The target is a DUF3108 domain-containing protein from Actinomycetes.

Target sequence: MAMATLRHGVIEYRGDRGLRGHERWSISIDQDGTRTLSAHCRMFDTRIERWVVHSVDERMRPLRSFISHRQQGRFLGEGRFWFTPGLLSGHSHTPSGVVTQQVRVDGPIDFFVPHAVAGDSWITPACVRHGAWHPVRHGYASSLLADGSTGPLIEHHANLRLRYVGQEQVRVPAGEFTTAHIVVSVQPGVEEHLWVTDDAFVMLVKLRSDRLATTYVLTELVEEEVWPATPTHP

Starting minibinder sequence: MYMTEEQLKEFYELMEELREIQLKLKEEGSDEEYVLYVFVNEDDDVIMVIGPANDEELVEEGKKEGYDYITWSIEV

Structure prediction before any mutation:
């Protein structure tokens, strides 16, 4: 019996003045519930390429990441991040040197934003669905800037708040999806809206960022088995 | 919270200062390590300060005032 354990697709970054970029992403789910994202992001306005590998456990808590940046073919930086209870460690190679970071907190680390939007949606499992705003205590991002253009380096998301809006039917070029609509507030008046599937993938269907004036939409989606019973070609 | 452009400029200036400190300590044969502490509180107030690694007094004062922090080290 075959199960869908791999999804891959394309998300377009649509700004007010045209296409800002896109990413080709894949997510595989292991038998133990570990999800691994890979993504290749292209930002047309800044000419930055980003490669992301980011894993979370069965409860959607971060485990490890690797992120690499280039701009117009020149190395900008890359980093490796790993998570143990109460500790996030980072090791980054930048043009100006090797940087190591440590974060120590009481309690679990709730999420790590890798700045591939297919993985940014993995903040949403932290949302309690009672409809009121609530804080998330230990969230971090992989860039000092919201567009993910620095580092990769660990940055605080200490004042992030989440709210479940409800279930919505969302139509995007990849299809029509029943989604959970979650709003993320970084500060009053600065919001991101996420529409994700209610399944093991927690797949981003659409994201709207007020800060970046950008709407992110799923334009292609393919479902496959990671290990087909009979490996073949056409 | 992401850094503003002004905070990012301050950050890179401090990282260059940190590099200079570490190079001088290495030239002097010292094993001492300095790091950059970046403190952030619930109101997104940011304080950046260079100090010795594992400065328990500094970390405790920050925690008392509601700050979480990240340490940054440079290899020279």

All structures and binding outcomes here are computed predictions, with no experimental measurement behind them.

## Tyr2 to Asn

The first variant changes the binder's Tyr2 to Asn. This loop tyrosine hydrogen-bonds to target His115 and His157 and rests against both, as well as Ala141, Ser143, Leu144, Leu145 and Ala146. Next to the starting design, the variant is predicted to bind the target worse. Asn2 reaches only target Leu145 and Ala146, suggesting that a short amide cannot fill the space the aromatic ring occupies. The starting design remains the current lead.

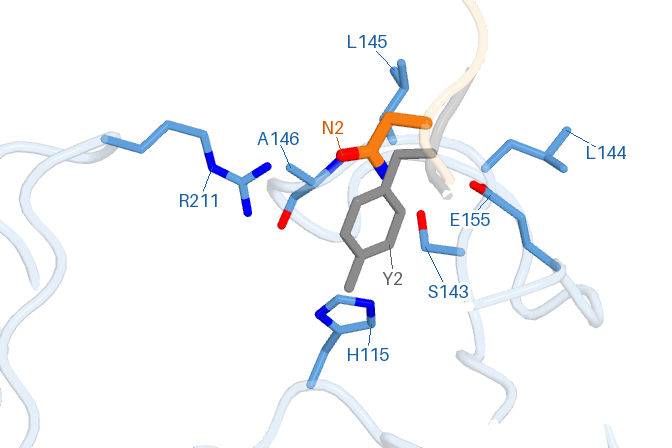
Binder Tyr2 (gray) to Asn (orange), with target residues including His115, Leu144, Leu145 and Ala146 in blue. Only one of the repeated predictions is pictured each time, with dashes for its possible hydrogen bonds; the text follows the consensus of the predictions, so the two can differ.

## Glu42 to Tyr

Binder Glu42, a loop residue whose backbone hydrogen-bonds to target Asn159, is changed to Tyr. Swapping in tyrosine is expected to leave an equally good binder. Tyr42 gives up that bond and instead lies against target Arg137 and hydrogen-bonds to it, so the gain may simply offset the loss. Glu42 is retained.

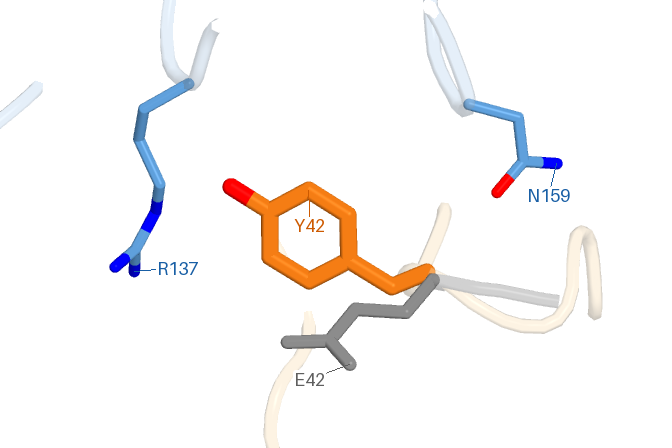
Binder Glu42 to Tyr, with target Arg137 and Asn159.

## Leu8 to Met

In the binder's first helix, Leu8 to Met replaces a side chain that sits against target Leu144 and Leu145. Carrying methionine, the design is predicted to bind no differently from the current lead. Met8 keeps only the Leu144 contact, and binder Asn41 loses its backbone hydrogen bond to target Asn159. Another nonpolar side chain apparently covers this patch adequately, but the replacement is not adopted.

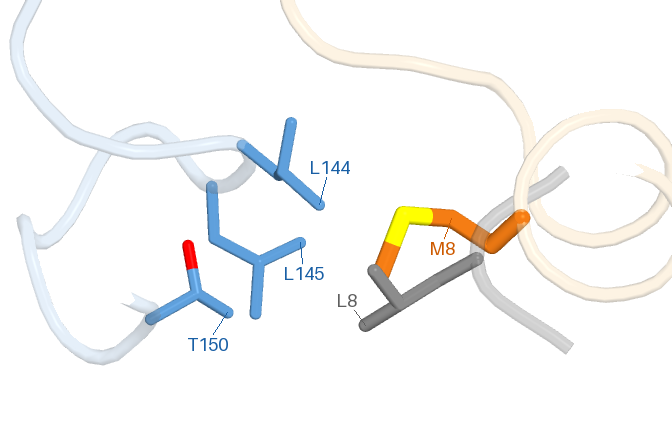
Binder Leu8 to Met, with target Leu144, Leu145 and Thr150.

## Glu42 to Gln

Glu42 to Gln removes the charge from the binder loop residue whose backbone bonds to target Asn159. Compared with the current lead, it produces equivalent modelled binding. The bond persists, as is reasonable for a main-chain interaction, while binder Tyr2 no longer packs against target His115. The charge at position 42 seems dispensable, and the lead is unchanged.

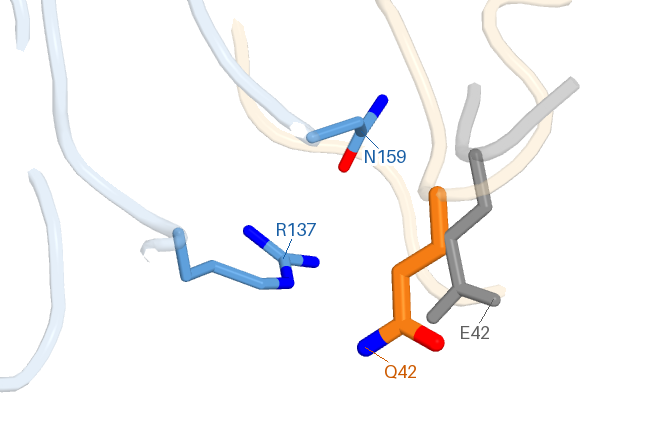
Binder Glu42 to Gln, with target Arg137 and Asn159.

## Met1 to Gly

Met1 to Gly removes the side chain from the binder's first residue, which shares a backbone hydrogen bond with target His156. The change helps predicted binding. Gly1 only grazes target Glu155, His156 and Ala158, so its contacts do not explain the improvement. A smaller, more flexible terminus may be easier to accommodate. This variant becomes the current lead, and Gly1 is carried forward.

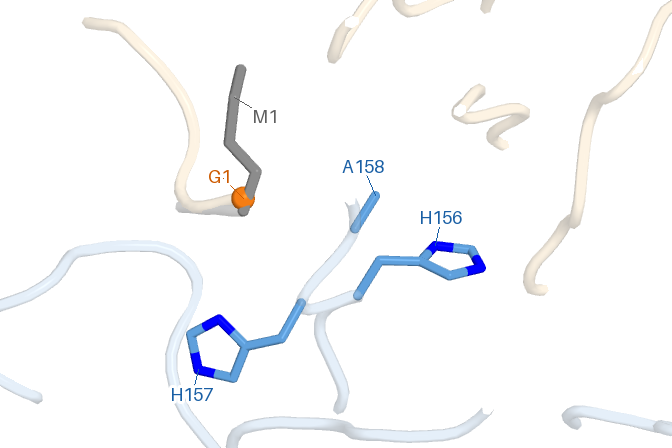
Binder Met1 to Gly, with target His156, His157 and Ala158.

## Tyr2 to Arg

Binder Tyr2 is changed to Arg. In the current lead, the tyrosine hydrogen-bonds to target His115 and nestles among that residue, Ala141, Ser143 through Ala146, and His157. Next to that lead, the arginine variant binds worse in the prediction. Those contacts give way to a backbone hydrogen bond with target Glu155. Length alone appears insufficient, as a flexible, charged chain probably suits this partly nonpolar site less well than a flat ring. Tyr2 stays.

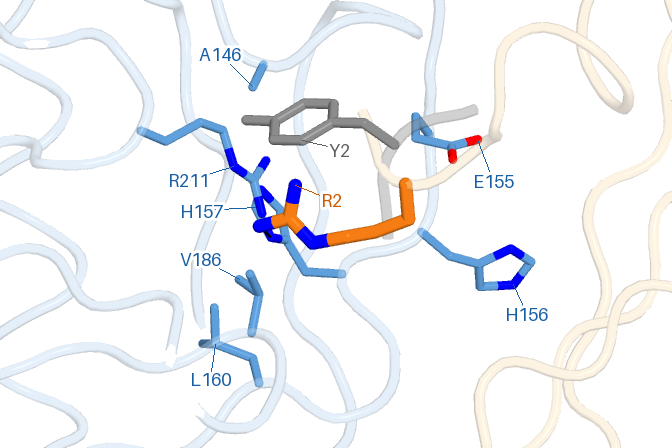
Binder Tyr2 to Arg, with target residues including Ala146, Glu155, His156 and His157.

## Ser73 to Gly

Ser73 to Gly falls in the binder's third strand, where the serine pairs backbone to backbone with target Thr100. Introducing glycine is expected to leave the binder just as effective. The pairing survives, which suggests it needs no side chain. Elsewhere, binder Ile70 gains contact with target Gln101 and binder Thr71 adds a hydrogen bond to the target Gln102 backbone. Binder Met3 loses its backbone bond to target Leu144, and binder Leu8 its contact with target Leu145. Serine is kept.

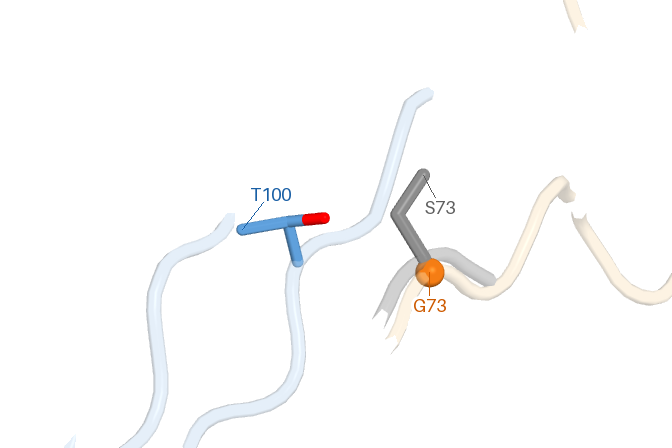
Binder Ser73 to Gly, with target Thr100.

## Asp68 to Glu

In the same binder strand, Asp68 to Glu lengthens an acidic residue that only brushes target His156. With glutamate, predicted binding is no different from that of the current lead. Glu68 hydrogen-bonds to target His138 and Tyr140, and binder Ile70 meets target Gln101. The new bonds may only repay the cost of ordering and desolvating a flexible carboxylate. The lead keeps Asp68.

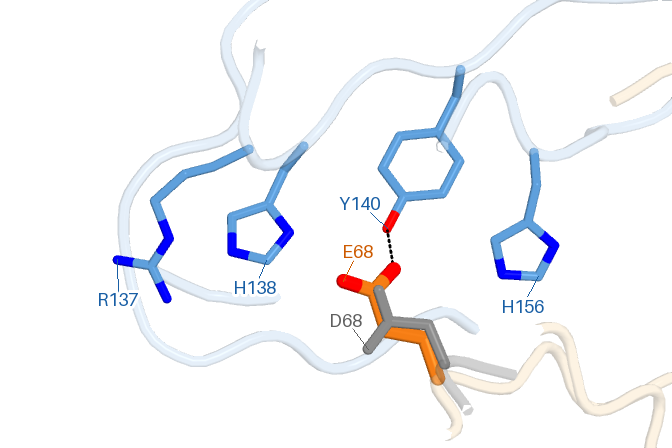
Binder Asp68 to Glu, with target Arg137, His138, Tyr140 and His156.

## Glu32 to Val

Glu32 to Val alters a binder loop position that has no lasting contact with the target. Compared with the current lead, it gives equivalent computed binding. Val32 does not engage the target either, which likely accounts for the result, although binder Ile70 again picks up target Gln101. The replacement is not carried forward.

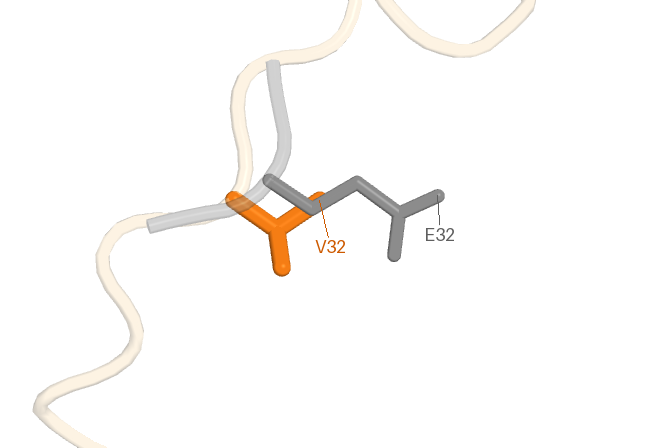
Binder Glu32 to Val, with no target residue near enough to be drawn.

## Leu8 to Lys

Leu8 to Lys puts a charge at the binder helix position that leans on target Leu144 and Leu145. The change hurts predicted binding severely. Lys8 leaves both leucines and touches target Ala146, while binder Tyr2 loses its hydrogen bond to target His115 and its packing with Ala141 and Leu144. New contacts from binder Ile70 and Thr71 to target Gln101 and Gln102 do not compensate. Since methionine is tolerated, the likely problem is a charge against a hydrophobic patch, which may also unsettle the tyrosine. Leu8 is retained.

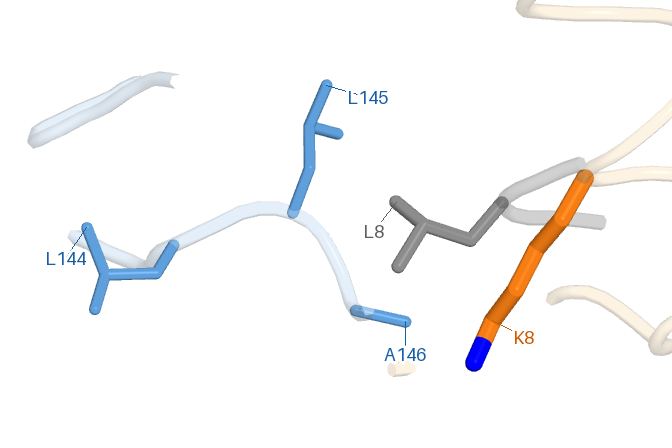
Binder Leu8 to Lys, with target Leu144, Leu145 and Ala146.

## Tyr2 to Lys

Tyr2 to Lys replaces the binder ring that bonds to target His115 and lies along Ala141, Ser143 through Ala146, and His157. Next to the current lead, this variant is modelled as binding worse. Lys2 hydrogen-bonds through its backbone to target Glu155 and through its side chain to the target Val186 backbone. The ring's contacts vanish, as does the backbone bond between binder Met3 and target Leu144. As with arginine, polar bonds seem a poor substitute for aromatic packing, and tyrosine is kept.

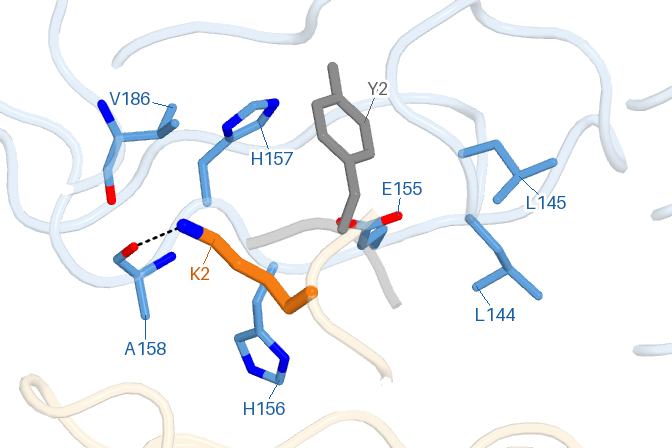
Binder Tyr2 to Lys, with target residues including Leu144, Glu155, His157 and Val186.

## Glu42 to Thr

Binder Glu42, which in the current lead makes only glancing contact with target Asn159, is changed to Thr. Swapping in threonine leaves an equally good predicted binder. Thr42 rests on target Arg137, binder Gly1 forms a backbone bond with target His156, and binder Ile70 contacts target Gln101. Together with the tyrosine and glutamine variants, this suggests that the side chain at position 42 matters little. The lead stands.

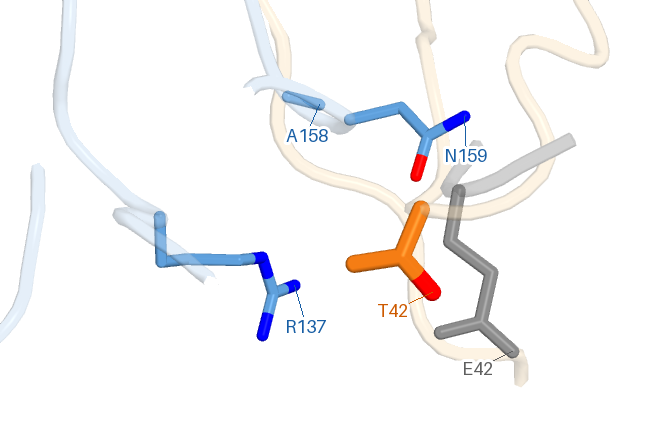
Binder Glu42 to Thr, with target Arg137, Ala158 and Asn159.

## Ser73 to Thr

Ser73 to Thr adds a methyl group to the binder strand residue paired with the backbone of target Thr100. Carrying threonine, the design is expected to bind much like the current lead. Thr73 keeps the pairing and also packs against Thr100, and the backbone bond from binder Gly1 to target His156 appears. With glycine equally tolerated, this position probably contributes mainly through its backbone. Ser73 remains.

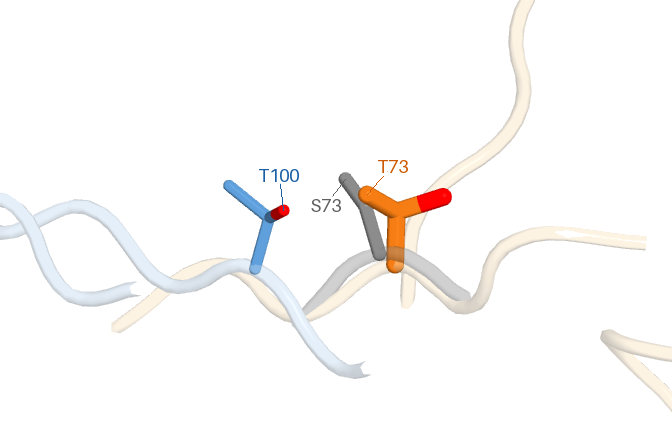
Binder Ser73 to Thr, with target Thr100.

## Ile74 to Val

Ile74 to Val shortens a residue of the binder's third strand that scarcely reaches target Val98. Relative to the current lead, it produces equivalent predicted binding. Val74 is just as marginal, so the missing carbon presumably does little. Binder Met15 and Ile70 gain contacts with target Val99 and Gln101, respectively, without evident benefit. Isoleucine is kept.

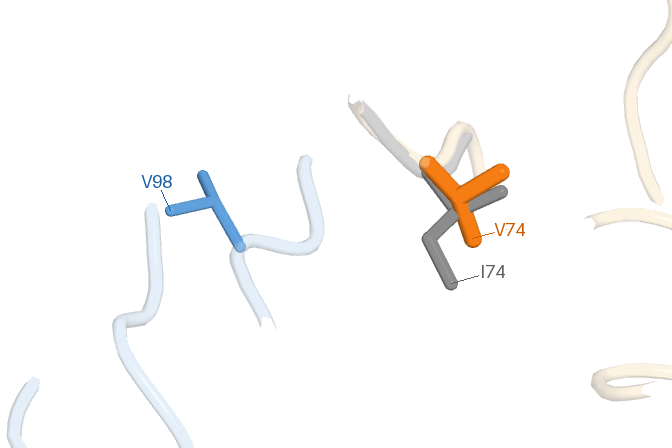
Binder Ile74 to Val, with target Val98.

## Ile70 to Leu

Ile70 to Leu moves the branch point of a side chain in the binder's third strand that fits against target Val103, Tyr140, Ile154, Glu155 and His156. The change greatly hurts modelled binding. Of these partners, Leu70 retains only Val103. Binder Val40 trades target His156 for Ala158, and binder Asp44 loses its hydrogen bond to target Asn159, although binder Gly1 gains a backbone bond to target His156. Because leucine matches isoleucine in size and is similarly hydrophobic, shape is the likely cause. Ile70 stays.

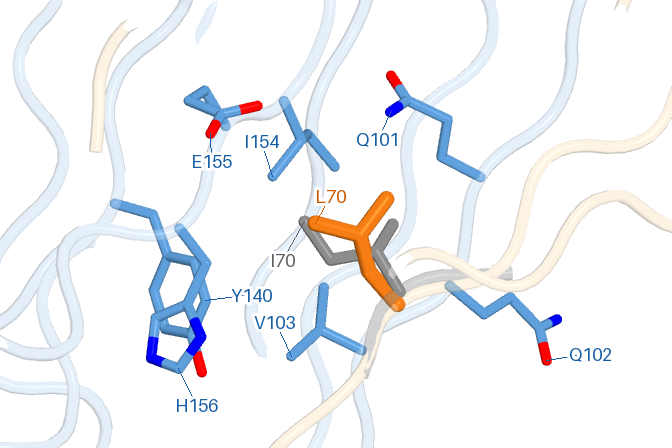
Binder Ile70 to Leu, with target residues including Val103, Tyr140, Ile154, Glu155 and His156.

## Trp72 to Thr

Trp72 to Thr replaces a bulky residue of the binder's third strand that lies against target Val99, Gln101, Leu144 and Leu153. Next to the current lead, the variant is predicted to bind far better. Thr72 still contacts target Val99 and Gln101 and adds a hydrogen bond to Gln101. Binder Phe11 now reaches target Leu153, the side chain of binder Ser73 bonds to the target Thr100 backbone, and binder Gly1 pairs with target His156. A compact, beta-branched residue suits a strand, and removing the indole plausibly lets the surrounding surfaces fit more closely. This variant becomes the lead.

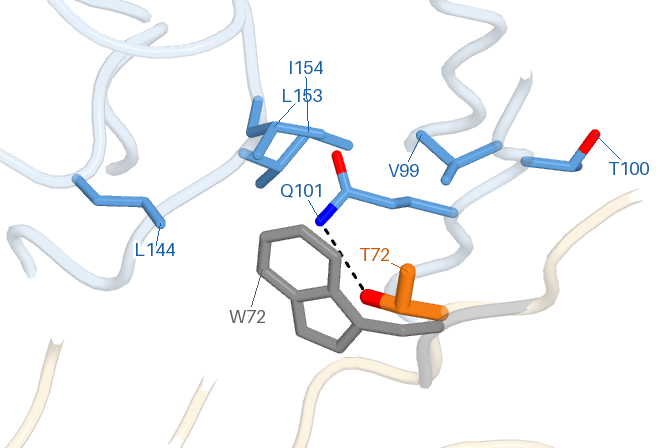
Binder Trp72 to Thr, with target residues including Val99, Gln101, Leu144 and Leu153.

## Final design and target preferences

The best design overall combines Met1 to Gly with Trp72 to Thr. It is predicted to bind far better than the starting design, and its interface is modelled with confidence.

Final sequence: GYMTEEQLKEFYELMEELREIQLKLKEEGSDEEYVLYVFVNEDDDVIMVIGPANDEELVEEGKKEGYDYITTSIEV

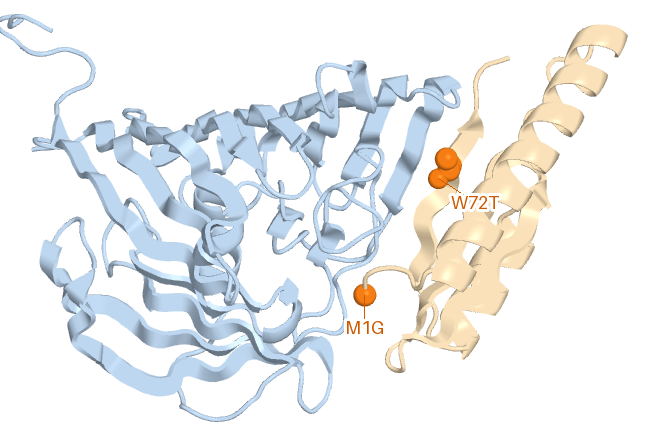
The final complex, with the target in pale blue, the binder in pale orange, and the Met1 to Gly and Trp72 to Thr replacements as orange spheres.

The predictions favor a binder strand that pairs with the target's, through backbone bonds from binder Thr71, Ser73 and Glu75 to target Gln102, Thr100 and Val98. Along that strand, they favor isoleucine at position 70, fitted against target Val103, Tyr140 and Ile154 through His156, and a small, hydrogen-bonding threonine at position 72, facing target Gln101.

Around target Leu144, the models favor nonpolar cover from binder Met3, Phe11 and either leucine or methionine at position 8. Binder position 2 does best with tyrosine, whose ring packs broadly while its hydroxyl reaches target His115, and glycine is preferred to methionine just before it. The final model also has hydrogen bonds from binder Arg19 to target Ser96 and from binder Asn41 and Asp44 to target Asn159, and a salt bridge from binder Lys63 to target Asp106, though no variant tests these positions.

The choices to avoid, by these predictions, are Asn, Arg or Lys at binder position 2, Lys at 8, Leu at 70 and the bulky Trp at 72. The replacements tried at binder positions 32, 42, 68, 73 and 74 leave computed binding about the same, even where they add contacts.